Refining an antibody Fv against the spore germination protein GerE

The target is GerE, a small DNA-binding protein that regulates genes during bacterial spore formation, here from a member of the Terrabacteria group. The antibody's site covers a helical surface and the loops beside it.

Target sequence: MHINNYRDNVGHMKKLLTNREKEIFELLVQNRDTDQIAALLNISSKTVRNHISNVIQKLGVKGRSQALLELIKMQAINL

Starting antibody Fv: VH: EVQLVESGGGLVQPGGSLRLSCAASGFTFSDHMMNWVRQAPGKGLEWVGQILSADNSYTTHYAESVKGRFTISRDDSKNSLYLQMNSLKTEDTAVYYCARAQPGTPGGMDYWGQGTTVTVSS VL: DIVMTQTPLSLSVTPGQPASISCKSSQSLNPHLFKRFLNWVLQKPGQSPQRLIYEASKRASGVPDRFSGSGSGTDFTLKISRVEAEDVGVYYCMQSLQGKTFGQGTKLEIK

All structures and binding outcomes here are computational estimates, and none has been measured. Antibody residues carry the prefix H: for the heavy chain or L: for the light chain, while target residues have no prefix. Numbering runs sequentially along each chain and follows no antibody scheme.

One side of the site is rich in charge, with R20, K22, E23 and E26. The other offers the nonpolar A39, L40 and L41, followed by a loop of N42, I43 and S44. In the starting model, the heavy chain gathers around this loop: H:M33 and H:L52 rest on A39, the CDR-H3 backbone hydrogen-bonds to N42, and H:N56 reaches the backbone of I43 and S45. CDR-L1 spans the charged side and lays L:F37 against L40 and L41.

Each candidate is made from the best design so far, called the incumbent, and is compared with it. The starting Fv is the first incumbent.

The first candidate carries L:R36M and is predicted to bind worse. The CDR-L1 arginine forms a salt bridge with E23 while lying near the like-charged R20. Methionine removes both the attraction and the repulsion, and the model finds no reliable placement for the antibody. The salt bridge probably gives more than the nearby positive charge costs, and L:R36 stays.

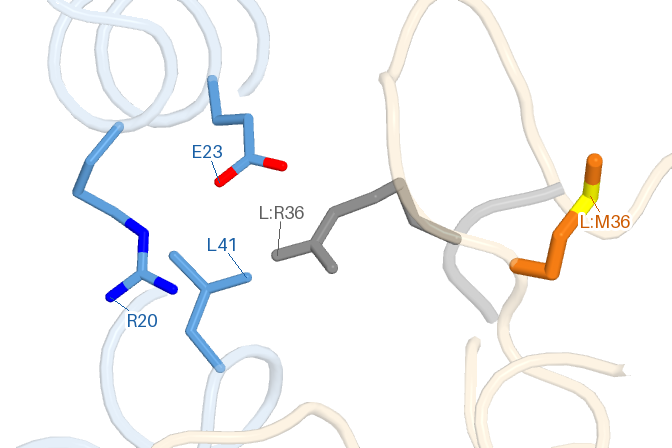
L:R36M beside target R20, E23 and L41, with the old side chain in gray, the new one in orange and target residues in blue. In every panel, a dashed line is a polar contact in that particular model; the discussion ignores those that don't recur across predictions.

With H:P103L and L:L29K together, predicted affinity decreases. The CDR-H3 proline only grazes N42, and the CDR-L1 leucine has no consistent contact with the target. The mutant complex is too uncertain to interpret. Either original residue might support the shape of its own loop, but the two effects cannot be separated, and both mutations are dropped.

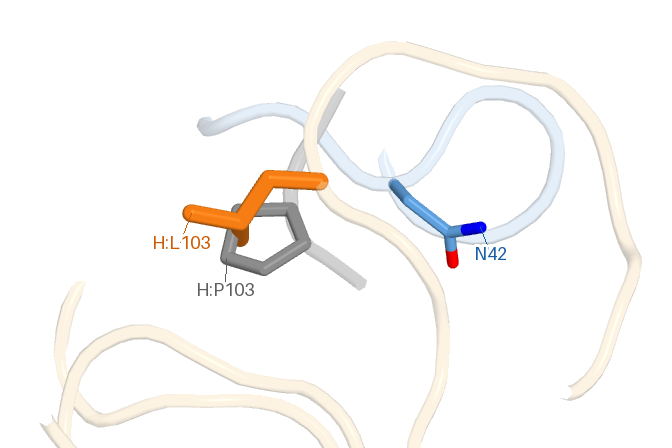
H:P103L with target N42.

Next comes L:H32E, which is expected to help. The CDR-L1 histidine hydrogen-bonds to E26 and N78 and lies against N78, whereas the glutamate makes no lasting contact. Its neighbors engage instead: the L:N30 backbone bonds to Q30, and L:P31 settles against E26 and N78. Meanwhile, L:L33 loses contact with L27, and L:L97 with L40. Glutamate may turn away from the acidic E26 and let the loop sit differently, so a mutation is best judged across the whole loop. This candidate becomes the incumbent.

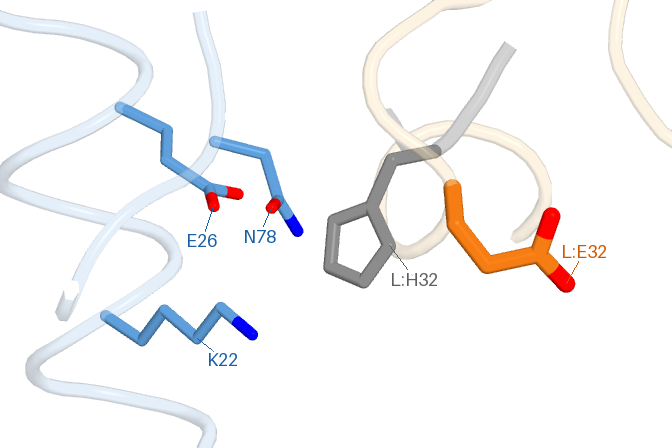
L:H32E with target K22, E26 and N78.

Adding H:M33F makes computed binding go up. In CDR-H1, methionine touches A39 and N42, and phenylalanine keeps both contacts while also reaching I43. A broad, rigid ring plausibly fills the space against the target loop better than a flexible chain does. The gain comes even though H:D55 leaves S44 and H:N56 loses its bond to the S45 backbone. The mutation is carried forward.

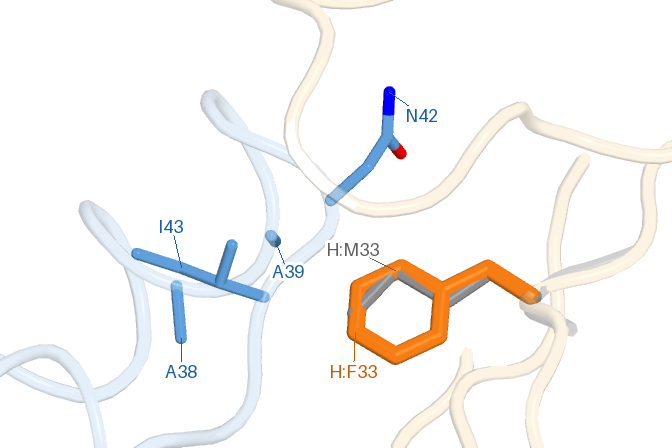
H:M33F with target A38, A39, N42 and I43.

The H:P106M candidate is predicted to bind much more weakly. This CDR-H3 proline sits against L41, and with methionine no dependable complex emerges. Proline provides a compact nonpolar surface and also restricts the backbone. Methionine is nonpolar too, but may be too long and flexible to do the same job. The incumbent stands.

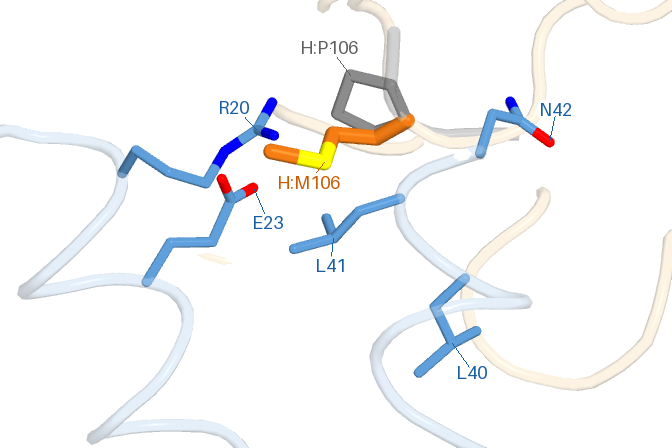
H:P106M laid onto the earlier design's pose, with target R20, E23, L40, L41 and N42.

H:P103Q leaves predicted affinity about the same. Glutamine skims N42 just as proline does, although H:N56 loses its hydrogen bond to the I43 backbone. Proline therefore seems dispensable at this lightly engaged position, which shows that two prolines in one loop need not matter equally. With nothing gained, the mutation is set aside.

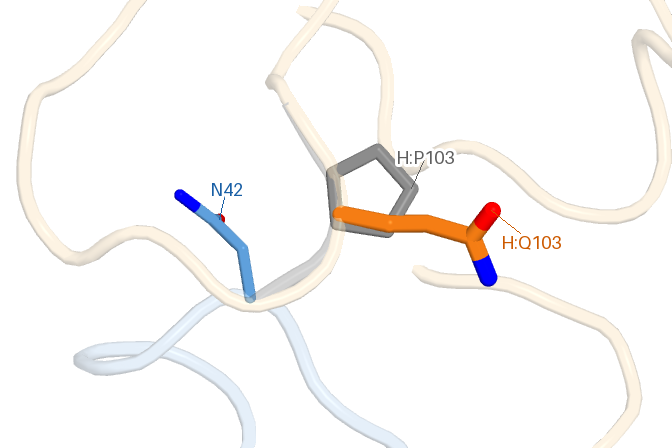
H:P103Q with target N42.

With H:N56T, computed binding goes down sharply. The CDR-H2 asparagine hydrogen-bonds to the backbone of I43, while threonine merely brushes D35 and S45. Elsewhere, H:D55 gains a bond to the S45 backbone and L:L33 returns to L27, but L:N30 loses Q30 and L:P31 loses E26 and N78. Threonine is polar, yet its shorter, branched side chain probably cannot place a hydrogen-bonding group where the amide does. Asparagine is retained.

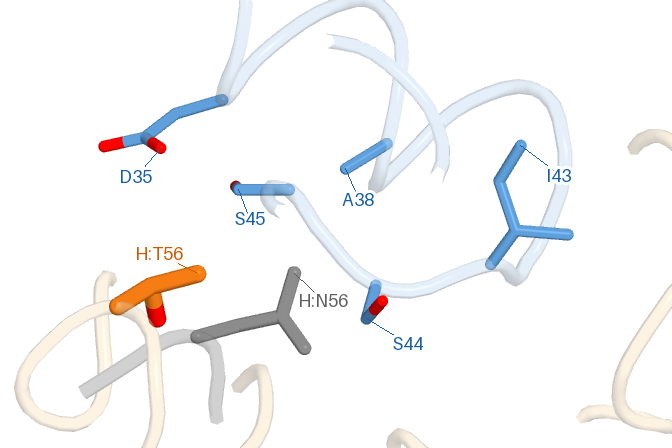
H:N56T with target D35, A38, I43, S44 and S45.

The pair H:G104M and H:P106V is expected to hurt greatly. In the incumbent, the glycine backbone hydrogen-bonds to R20 and to the backbone of N42, while the proline covers L41. The candidate cannot be placed with confidence. A side chain in place of glycine could crowd this close approach, and valine gives up the proline's constraint, but neither mutation can be blamed alone. Both are discarded.

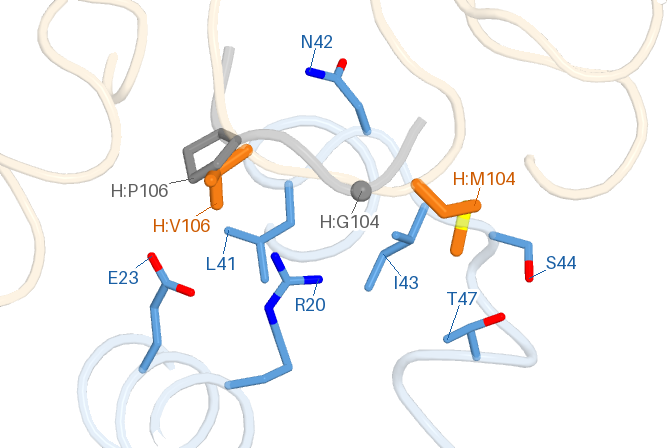
H:G104M and H:P106V laid onto the earlier design's pose, with target R20, E23, L41, N42, I43, S44 and T47.

For H:A101Q, predicted affinity decreases steeply. The alanine's methyl group lies against N42, and the glutamine version yields no trustworthy arrangement. Although glutamine could in principle hydrogen-bond to an asparagine, there is probably too little room where CDR-H3 meets N42. The incumbent keeps its alanine.

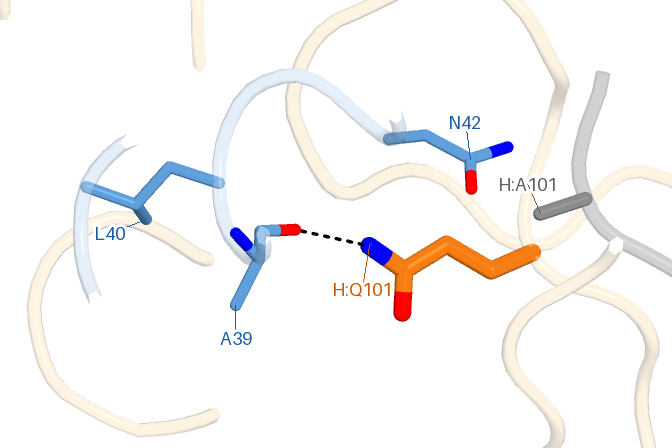
H:A101Q with target A39, L40 and N42.

The candidate with H:N56V is predicted to bind far worse. Valine has no side-chain group that can replace the hydrogen bond to the I43 backbone, and the model does not settle on a binding mode. Valine and threonine have similar shapes but different polarity, so their shared result suggests a need for the amide's particular reach and geometry. The incumbent is unchanged.

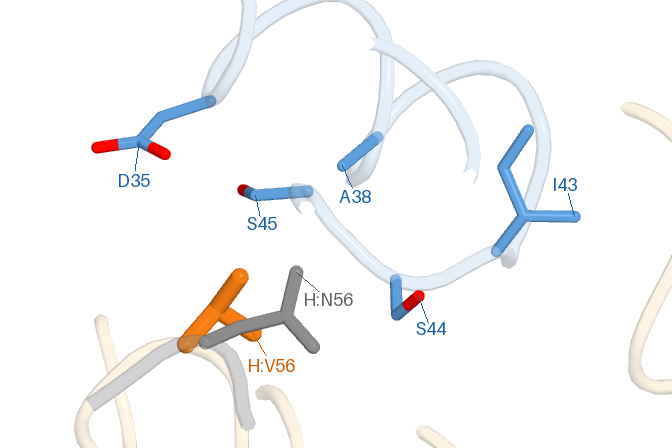
H:N56V with target D35, A38, I43, S44 and S45.

Also in CDR-H2, H:L52S sends computed binding far down. Leucine covers A39, whereas the serine variant has no well-defined position on the target. Because alanine projects so little, its partner has to supply most of the nonpolar bulk, and a small polar serine likely leaves a gap. H:L52 remains.

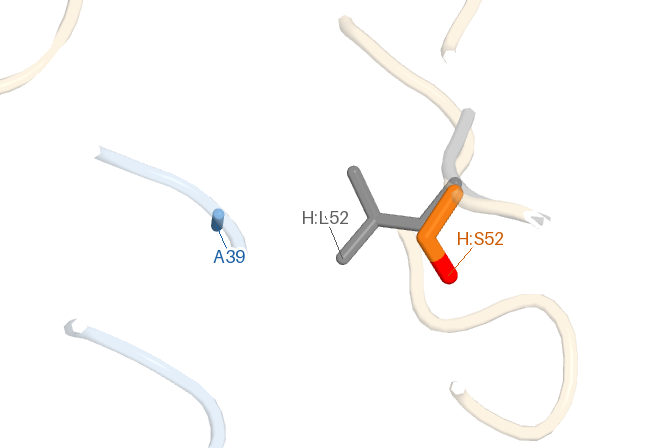
H:L52S with target A39.

With H:T105V, the antibody is predicted to bind more tightly. Both residues hydrogen-bond to N42 through the CDR-H3 backbone, so the contacts do not explain the gain. Replacing a hydroxyl with a methyl preserves the branched shape and might lower the cost of shedding water near L41. This candidate is the new incumbent.

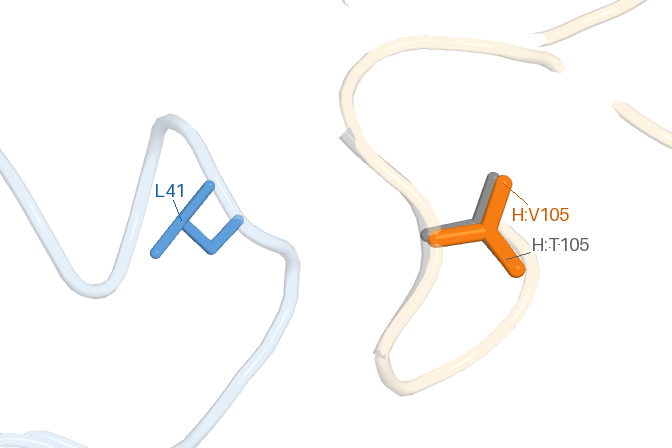
H:T105V with target L41.

When H:A54K and H:Q102E are introduced together, predicted affinity increases. Neither alanine nor lysine at H:54 in CDR-H2 makes a persistent target contact, and both glutamine and glutamate at H:102 in CDR-H3 only graze N42. The contacts again offer no explanation. Longer-range electrostatics or loop shape may contribute, and the credit cannot be assigned to either mutation. Both join the incumbent.

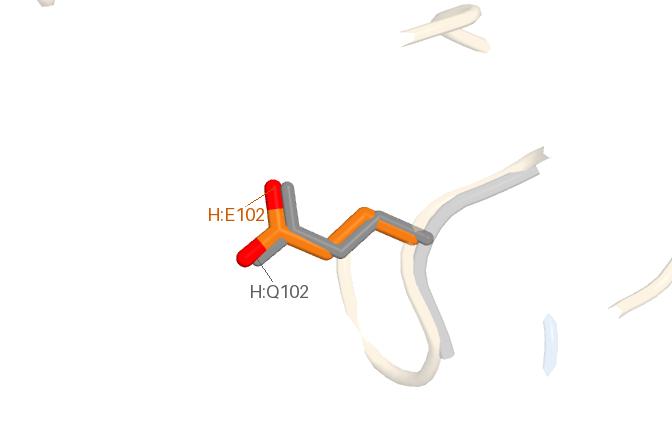
H:Q102E, with no target residue close enough to be drawn.

Combining H:E102Q with L:L33N is expected to hurt severely. The glutamate hardly meets N42, but the CDR-L1 leucine now lies against N19, K22 and E23, and the double mutant gives no credible complex. Even charged residues have carbon stretches on which a leucine can rest. Since earlier incumbents tolerate H:Q102, losing the leucine is the likelier cause, though it is not tested alone. Neither mutation is kept.

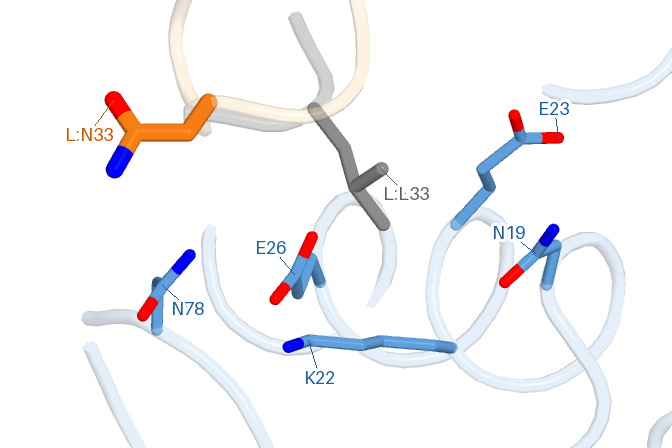
L:L33N with target N19, K22, E23, E26 and N78.

The H:N56L candidate is predicted to bind far more weakly. Asparagine bonds to the I43 backbone and rests on S44, while leucine leans on D35 and A38 instead. H:D55 picks up contact with S44 and a bond to the S45 backbone, apparently without making up the loss. Leucine resembles asparagine in outline, so this result, with those for threonine and valine, points to the amide itself. The incumbent holds.

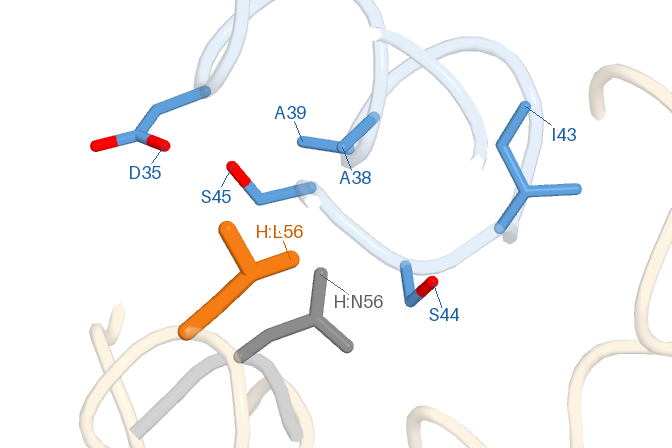
H:N56L with target D35, A38, A39, I43, S44 and S45.

The best design overall carries H:M33F, H:A54K, H:Q102E, H:T105V and L:H32E. It is predicted to bind far better than the starting Fv, and its interface is modelled with moderate confidence.

Final antibody Fv: VH: EVQLVESGGGLVQPGGSLRLSCAASGFTFSDHFMNWVRQAPGKGLEWVGQILSKDNSYTTHYAESVKGRFTISRDDSKNSLYLQMNSLKTEDTAVYYCARAEPGVPGGMDYWGQGTTVTVSS VL: DIVMTQTPLSLSVTPGQPASISCKSSQSLNPELFKRFLNWVLQKPGQSPQRLIYEASKRASGVPDRFSGSGSGTDFTLKISRVEAEDVGVYYCMQSLQGKTFGQGTKLEIK

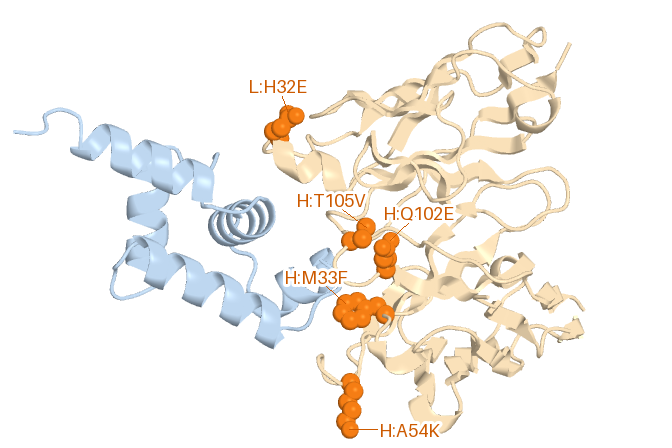
The whole final complex, with the target in pale blue, the antibody in pale orange and the side chains that differ from the start as orange spheres.

Against GerE, the predictions favor a close fit around N42 and its loop. CDR-H3 supplies backbone hydrogen bonds from H:G104 and H:V105, with a small H:A101 beside N42 and a compact H:P106 on L41. Valine is preferred to threonine at H:105. Around this core, the models favor an aromatic ring at H:33 against N42 and I43, a sizable nonpolar residue at H:52 over A39, and asparagine at H:56 for the I43 backbone.

On the light chain, the favored design pairs a positive L:R36 with E23 and spreads the nonpolar L:P31, L:L33, L:F34 and L:F37 across the helical surface, while the backbones of L:N30 and L:L97 bond to Q30 and R32. The new charges that accompany predicted gains all sit where they have little direct contact, at L:32, H:54 and H:102. The predictions argue against enlarging the snug CDR-H3 residues, trading nonpolar contacts for small polar side chains, removing the salt bridge to E23, or replacing the amide at H:56.